# Minibinder against a winged helix family two-component transcriptional regulator from Thauera

Target sequence: MNMTTLHIAIVEDNDDLRDNFEFFLRSKGHIVWGAASAESFRRQRQVTRTDIALVDLGLPGDDGLSIIRELQAEPTCGLIVITARGEMQTRLEAMSAGADHYLVKPVDLRELYVTIEATWRRLSASPKPSLPRNDETLAAEAGQLWRYNPSERTLTAPNNCQLPLSNTENRLIDLLTAHAGELLPKPQLLHALYSGEDTSDFHRVEVVLNRLRQKARQLGLMLPIRAVFGKGLVFAARCSRAKP

Starting binder: NNYPSGLTEDQEMELFNITYNLVKAVKKDPGAKERLRREALSELYKKLGADISAEVFEEAAGEMEFFLEEALQ

Predicted complex (target, then binder):
């Protein structure tokens, strides 16, 4: 089953914990951003897509609960509450405020992963009324579009910078953009690039990727290709594809 | 799906934890990168080496090194 790339916000004032969650969820192929405060979260959320928010109730004062209530009033994303508090009253308050799931610190990263998947499965199964996003959010999403032309062997960044592709790089990009936002497992990548060769050495794909990243870096571009720890690669951006 | 079929879920989490700690340590002390990499490989071998084939270990070590370089770019 292919993983779907999610946009995950982490609202956590402890720098080490926020960093650990960010690293873990990014290693699973997600696009992750963190906020150390409720104020920072509110500002960044206006311009950043968020599918799921992880909110620590341990934020100063009642800031954790206030974010939960705000998200419930505008249910545009999934909500997972993280807290050091295991008390019945605190859990009942979070559930009454509309949290989808509740995790008690110290958080098991495997439980976090499963909880995120469960939350997304529930959201994907239930169509919601959508509110129009503001013009700034819509413009930001439009400014994140990559464009791929397989016939010209060209990948164009959102800033209109064009990256020419070698034959092997083109095959890699063709496959990745055809499944943008989805995990491509290592065996599938090997098969697509090196079918007819008797090898299981994923290092060959890594060499192609490193060359492509170096080429992009020379143009000032950061490719939206993320490695999923132990699994494969994902093109972690939207991409339109020209038909050949 | 699946990487690599030779690691259990617990072993995958162990690999992740060693990799995360390596990345964190190298960011704190970039001049020690080679020493820290070797120490992380030794720890990986101590934790996993008796339980998996040499091929699976080499893939796990390669994954750790790949993610180190990705995190440092």
């Amino acid at each position: 089953m292919n993983m779907t790339t999610l946009h995950i916000a982490i609202v956590e004032d402890n720098d080490d914990l926020r960093d650990n969650f960010e690293f873990f969820l990014r290693s699973k192929g997600h696009i992750v951003w963190g906020a150390a405060s409720a104020e920072s979260f509110r500002r960044q959320r206006q311009v950043t897509r968020t599918d799921i928010a992880l909110v620590d109730l341990g934020l100063p004062g009642d800031d954790g609960l206030s974010i939960i209530r705000e998200l419930q009033a505008e249910p545009t994303c999934g909500l997972i509450v993280i807290t050091a508090r295991g008390e019945m009253q605190t859990r009942l308050e979070a559930m009454s405020a509309g949290a989808d799931h509740y995790l008690v610190k110290p958080v098991d990263l495997r439980e976090l992963y499963v909880t995120i998947e469960a939350t997304w499965r529930r959201l994907s199964a239930s169509p919601k009324p959508s509110l129009p996003r503001n013009d700034e959010t819509l413009a930001a999403e439009a400014g994140q579009l990559w464009r791929y032309n397989p016939s010209e062997r060209t990948l164009t960044a959102p800033n209109n910078c064009q990256l020419p592709l070698s034959n092997t790089e083109n095959r890699l990009i063709d496959l990745l953009t055809a499944h943008a936002g989805e995990l491509l497992p290592k065996p599938q990548l090997l098969h697509a690039l090196y079918s007819g060769e008797d090898t299981s050495d994923f290092h060959r794909v890594e060499v192609v990727l490193n060359r492509l990243r170096q080429k992009a870096r020379q143009l000032g571009l950061m490719l939206p290709i993320r490695a999923v720890f132990g699994k494969g690669l994902v093109f972690a951006a939207r991409c339109s594809r020209a038909k050949p | 799906n699946n990487y690599p079929s030779g690691l259990t879920e617990d072993q995958e989490m162990e690999l992740f934890n060693i990799t995360y700690n390596l990345v964190k340590a190298v960011k704190k002390d970039p001049g020690a990168k080679e020493r820290l990499r070797r120490e992380a490989l030794s720890e990986l071998y101590k934790k996993l080496g008796a339980d998996i084939s040499a091929e699976v270990f080499e893939e796990a070590a390669g994954e750790m090194e790949f993610f180190l370089e990705e995190a440092l770019q």

All structures and binding effects here are computed by a model rather than measured.

## Helix 1 and the binder's termini

Step 1 makes the binder changes Asn2→Leu/Phe16→Asn. Loop residue Asn2 only grazes target Pro187, while Phe16, in helix 1, nestles among target Phe23, Phe24, Ser27, Leu109 and Phe229. Under these changes, the interface is predicted to become weaker, and the starting design remains the incumbent. The variant cannot be placed reliably. A small polar amide is probably a poor substitute for a ring in this largely hydrophobic patch, though neither change is tested alone.

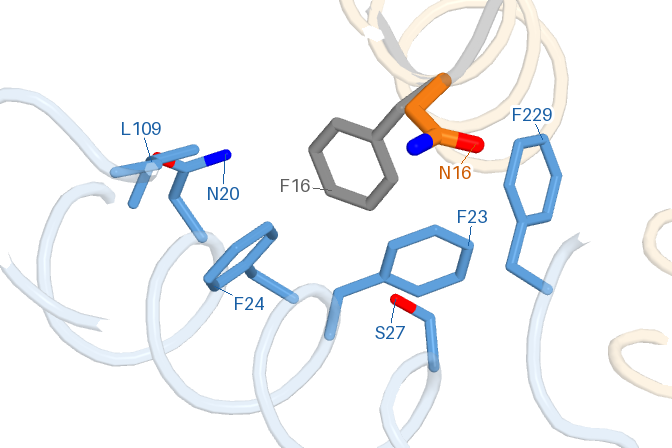
Phe16→Asn overlaid on the earlier pose, with the old side chain gray, the new one orange, and target Phe23, Phe24, Leu109 and Phe229 blue. These views use one predicted model apiece and draw its polar contacts as dashes; the description keeps to bonds found in a majority of the models.

Step 2 tries Tyr3→Phe/Gln73→Leu in the terminal loops. Tyr3 rests against target Lys186 and Lys231, and Gln73 brushes target Arg213 and Arg217. The variant is expected to keep roughly the incumbent's affinity and is not adopted. Phe3 has no persistent partner, while Leu73 leans on target Arg213, so a small loss and a small gain may cancel.

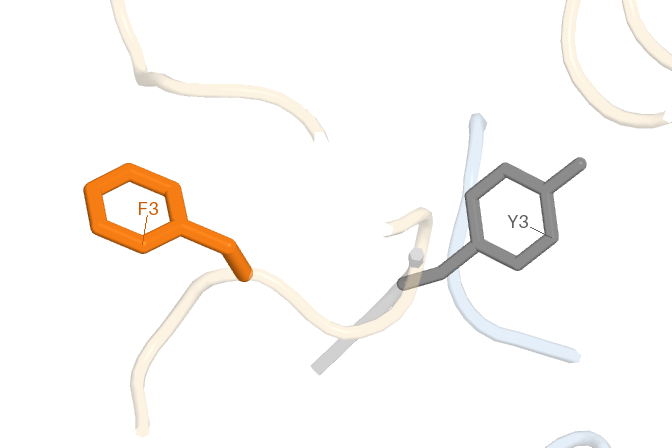
Tyr3→Phe, with the old binder overlaid on the new pose and no target residue near enough to draw.

Step 3 is Val23→Trp in helix 1, where the valine contacts target Phe23. The predicted effect on binding is positive, and the variant becomes the incumbent. Trp23 spans target Phe23 and Asp19. Binder Phe67 and Ala71 now also reach target Phe23, although binder Tyr20 loses its hydrogen bond to target Asp19. The broad indole likely helps both helices enclose the target's ring.

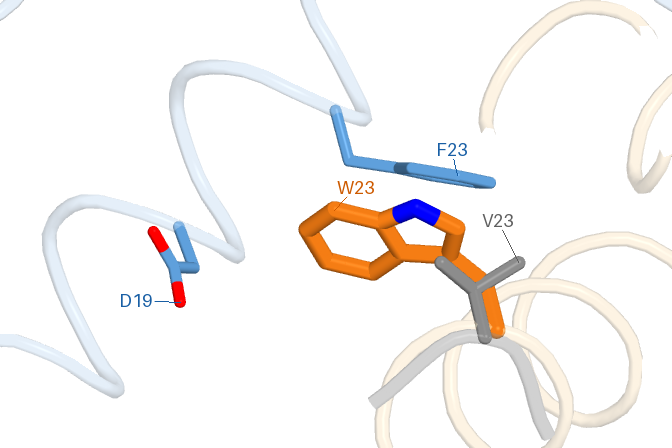
Val23→Trp beside target Asp19 and Phe23.

## Helix 3 and the rim of the interface

Step 4 combines Pro4→Trp/Phe66→Arg/Ala71→Ile. Loop residue Pro4 skims target Gly230 and Lys231. In helix 3, Phe66 lies against target Glu206, Leu209 and Ala227, and Ala71 against target Phe23. With these changes, the modelled interface becomes far weaker, and the incumbent stays. No dependable binding mode emerges. A charge at a partly nonpolar site could be responsible, as could crowding by the other two larger side chains.

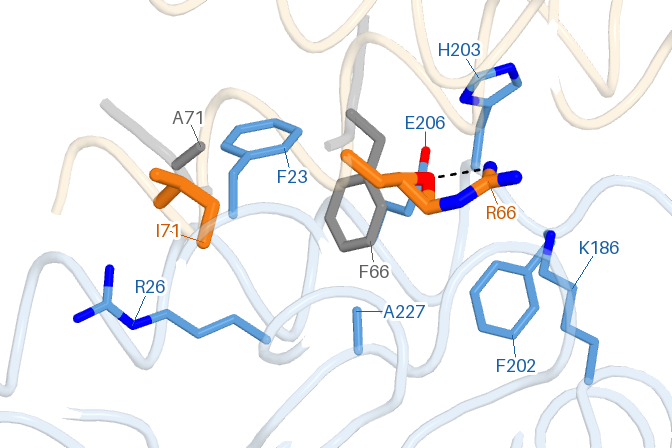
Phe66→Arg/Ala71→Ile with nearby target residues including Phe23, Arg26, Glu206 and Ala227.

Step 5 is Lys27→Phe, at a helix 1 position with no lasting target contact. The variant is predicted to lose a great deal of affinity and is dropped. Its position on the target is uncertain, and the contacts do not explain the loss.

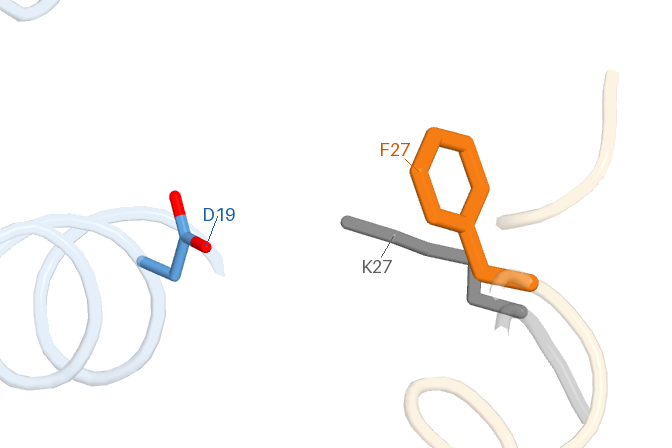
Lys27→Phe near target Asp19.

Step 6 makes Phe66→Leu, replacing the ring that meets target Glu206, Leu209 and Ala227. The computed effect on binding is about neutral, so the incumbent keeps Phe66. Leu66 still reaches target Glu206 and Ala227 but misses Leu209. Elsewhere, binder Phe16 picks up target Leu109, and binder Glu63 loses its packing against target Gly230. A hydrophobic side chain seems sufficient here, even without a ring.

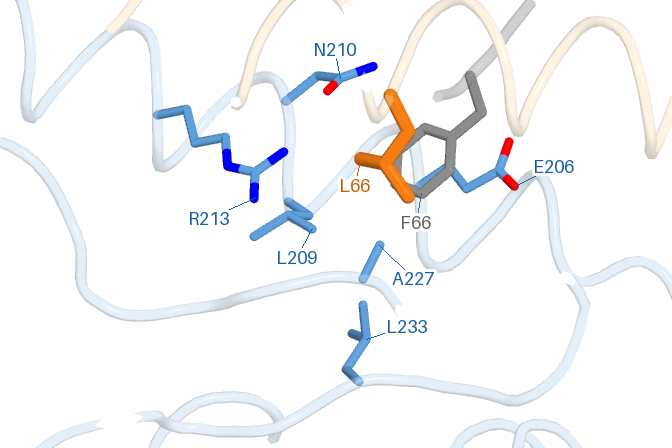
Phe66→Leu among target Glu206, Leu209, Arg213 and Ala227.

## The aromatic cluster around target Phe23

Step 7 tries Phe16→Tyr, on the helix 1 ring surrounded by target Phe23, Phe24, Ser27 and Phe229. Under this change, the predicted interface is neither clearly stronger nor weaker, and the incumbent stands. Tyr16 keeps the aromatic contacts, trades target Ser27 for Leu109, and hydrogen-bonds to the target's Asn20 side chain and the backbone of its Asn20 and Phe24. These bonds may only repay the cost of taking the hydroxyl out of water.

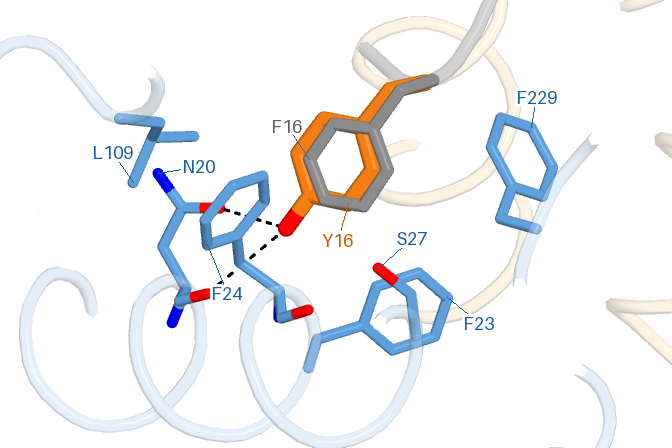
Phe16→Tyr among target Asn20, Phe23, Phe24, Leu109 and Phe229.

Step 8 combines Glu12→Asp/Tyr20→Leu/Lys27→Glu, all in helix 1. Glu12 grazes target Phe229, and Lys27 has no regular partner. Tyr20 lies over target Asn20 and Phe23 and hydrogen-bonds to the target backbone at Asp16 and Asn20. The variant is expected to lose much affinity and is set aside. It has no reliable docked structure. Leucine cannot make the tyrosine's side-chain hydrogen bonds, which is a plausible cause, but step 5 suggests that replacing Lys27 could also matter.

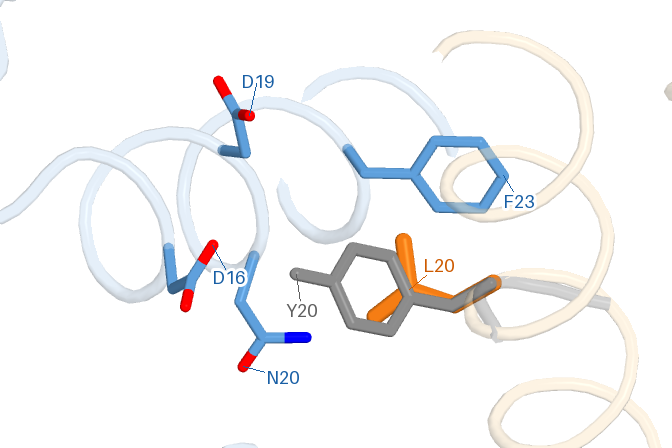
Tyr20→Leu overlaid on the earlier pose, with target Asp16, Asp19, Asn20 and Phe23.

Step 9 makes Glu63→Asp/Phe67→Tyr in helix 3. Glu63 forms a salt bridge with target Lys186, sits near the like-charged target Glu206, and touches target Phe229 and Gly230, hydrogen-bonding to the latter's backbone. Phe67 contacts target Phe23, Ser27, Ala227 and Phe229. The predicted effect on binding is positive, and both changes enter the incumbent. Tyr67 retains the packing and adds a hydrogen bond to the backbone of target Ser27. Asp63 gives up its backbone bond but keeps the salt bridge, and binder Glu59 now pairs with target Lys186 too. Either new polar contact could contribute, and the two changes cannot be credited separately.

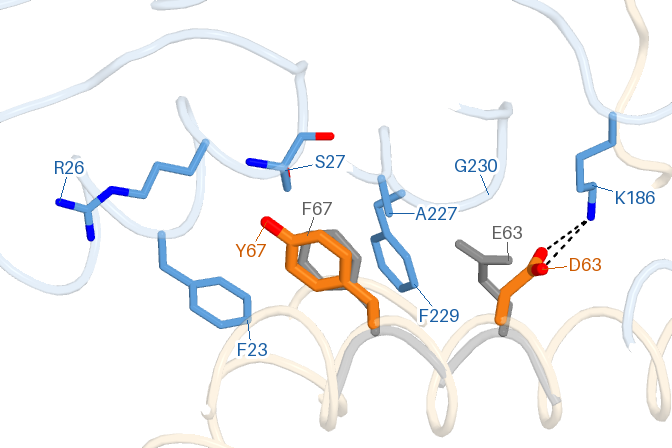
Glu63→Asp/Phe67→Tyr with target Phe23, Ser27, Lys186, Phe229 and Gly230.

## The N-terminal region and the contacts near target Glu206

Step 10 tries Ser5→Asn/Gly62→Pro/Met64→Ala. The old residues make only glancing contacts: loop residue Ser5 with target Lys231, and Gly62 and Met64 in helix 3 with target Glu206 and Phe229, respectively. Under these changes, the interface is predicted to weaken greatly, and none is kept. Binder Asn5, Leu7 and Glu12 now meet target Phe229, while binder Phe16 and Thr19 lose it, and the salt bridge from binder Glu12 to target Lys231 breaks. Proline may distort helix 3 and shift the binder, though its role is not isolated.

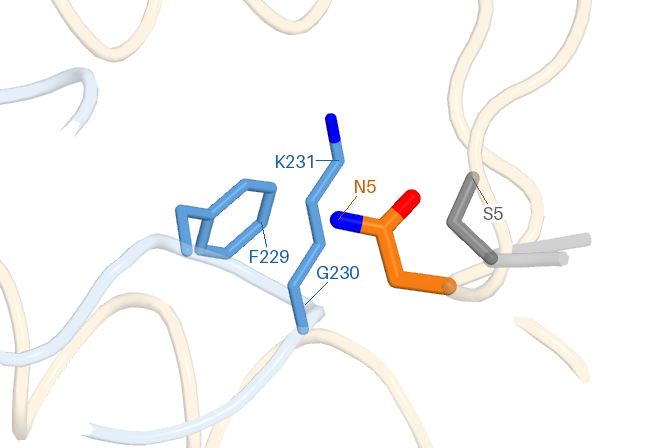
Ser5→Asn near target Phe229, Gly230 and Lys231.

Step 11 combines Glu9→Tyr/Phe66→Lys/Glu70→Lys. Glu9, in helix 1, brushes target Arg110, and Phe66 here contacts target Glu206 and Leu233. Glu70, in helix 3, pairs with target Arg213 and rests on target Ala227, hydrogen-bonding to its backbone. The variant is predicted to suffer a large loss of affinity, leaving the incumbent in place. No trustworthy complex results. Lys70 would likely repel target Arg213, and position 66 again receives a charge, so the cause may be shared.

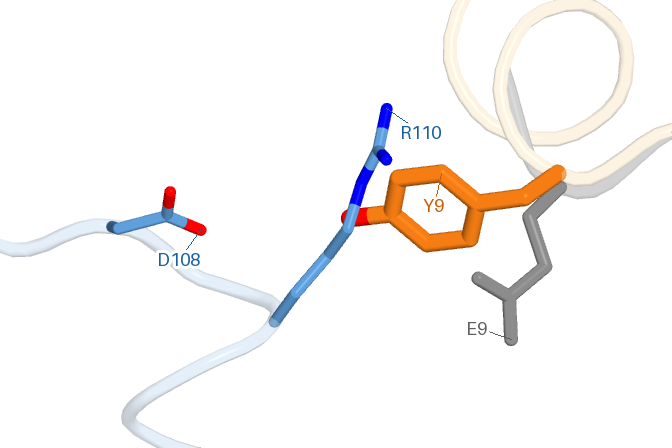
Glu9→Tyr overlaid on the earlier pose, beside target Asp108 and Arg110.

## The surface from target Asn20 to Phe229

Step 12 makes Asn2→Asp/Glu9→Asp/Phe16→Tyr. Asn2 has no stable contact, Glu9 skims target Arg110, and Phe16 sits among target Phe23, Phe24, Leu109 and Phe229. The computed effect on binding is positive, and all three changes are carried forward. Tyr16 keeps that packing and forms the hydrogen bonds seen in step 7, while neither aspartate adds a contact. Binder Met13 gains target Leu109, and binder Trp23 loses target Asp19. Because Phe16→Tyr alone is about neutral in step 7, the gain may depend on the aspartates or on the changes from step 9.

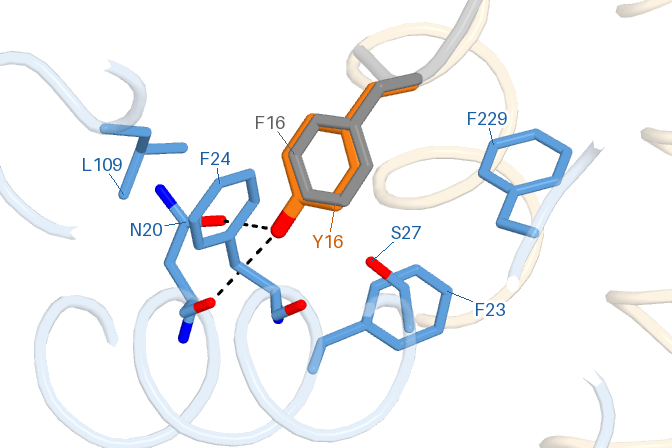
Phe16→Tyr with target Asn20, Phe23, Phe24, Ser27, Leu109 and Phe229.

Step 13 tries Asn1→Val/Tyr20→Gln/Lys24→Arg. Terminal Asn1 has no consistent partner. In helix 1, Tyr20 covers target Asp19, Asn20 and Phe23 and bonds to the target backbone at Asp16 and Asn20, while Lys24 forms a salt bridge with target Asp16. With these changes, the modelled interface becomes much weaker, and the incumbent stays. The variant cannot be positioned with confidence. Since arginine preserves the charge, losing the tyrosine ring is the likelier cause, though this is not tested alone.

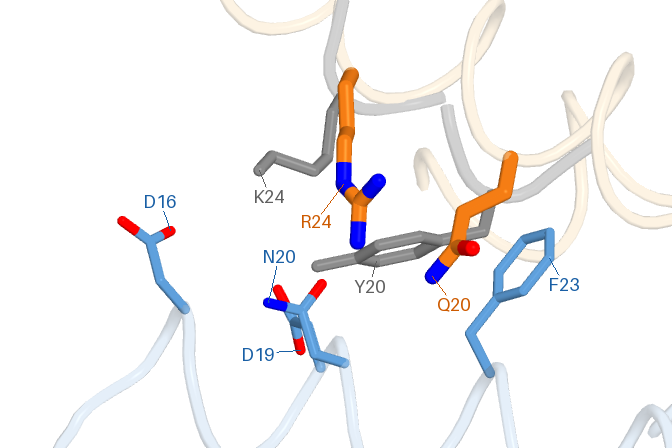
Tyr20→Gln/Lys24→Arg facing target Asp16, Asp19, Asn20 and Phe23.

Step 14 makes Phe66→Leu/Tyr67→Met. Phe66 touches target Glu206, Leu209 and Ala227. Tyr67 contacts target Phe23, Ser27, Ala227 and Phe229 and bonds to the target backbone at Arg26 and Ser27. The variant is expected to keep about the same affinity and is not adopted. Met67 loses those bonds and target Ala227, whereas Leu66 holds its contacts and adds a backbone hydrogen bond to target Arg213. Elsewhere, binder Glu12 loses its salt bridge, but new packing, such as binder Thr19 against target Phe23, may compensate.

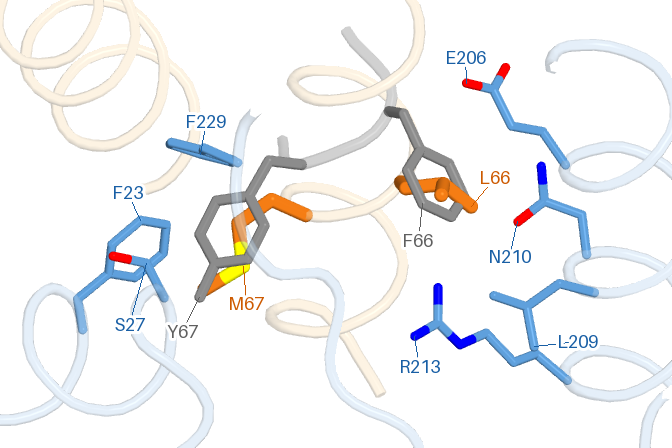
Phe66→Leu/Tyr67→Met among target Phe23, Ser27, Glu206, Leu209, Arg213 and Phe229.

Step 15 is Leu15→Ala in helix 1, where the leucine presses against target Phe229. The predicted effect on binding is strongly negative, so Leu15 stays. Ala15 still touches target Phe229, but binder Asp63 no longer does. Binder Tyr16 loses its bond to the backbone of target Asn20, and binder Tyr20 slips off target Asp19. Leucine's bulk probably helps seat both helices.

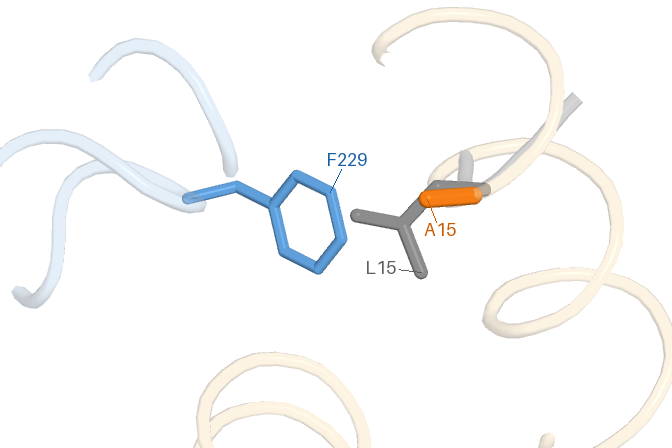
Leu15→Ala beside target Phe229.

## The whole interface

The best design is the incumbent from step 12, carrying Asn2→Asp/Glu9→Asp/Phe16→Tyr/Val23→Trp/Glu63→Asp/Phe67→Tyr. Its interface is modelled with confidence, and it is predicted to bind far better than the start.

Final binder: NDYPSGLTDDQEMELYNITYNLWKAVKKDPGAKERLRREALSELYKKLGADISAEVFEEAAGDMEFYLEEALQ

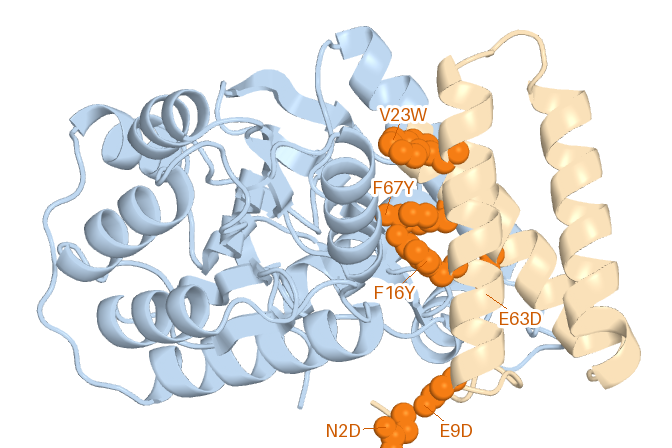
The final complex, with the target pale blue, the binder pale orange and the side chains that differ from the start as orange spheres.

The predictions favor a binder that surrounds target Phe23 and Phe229 with bulky side chains. On helix 1, that means leucine at 15, tyrosine or phenylalanine at 16, tryptophan at 23 and probably tyrosine at 20. Helix 3 suits phenylalanine or leucine at 66 and tyrosine at 67, with methionine tolerated there alongside Leu66. Around this core, the modelled salt bridges join binder Asp10 to target Arg110, binder Glu12 to target Lys231, binder Lys24 to target Asp16, binder Glu59 and Asp63 to target Lys186, and binder Glu70 to target Arg213.

The clearest changes to avoid are Leu15→Ala and Lys27→Phe. Less certainly, because they come with other changes, the predictions also disfavor a small polar residue at binder position 16, loss of the ring at 20, proline within helix 3, and positive charge at 66 or 70.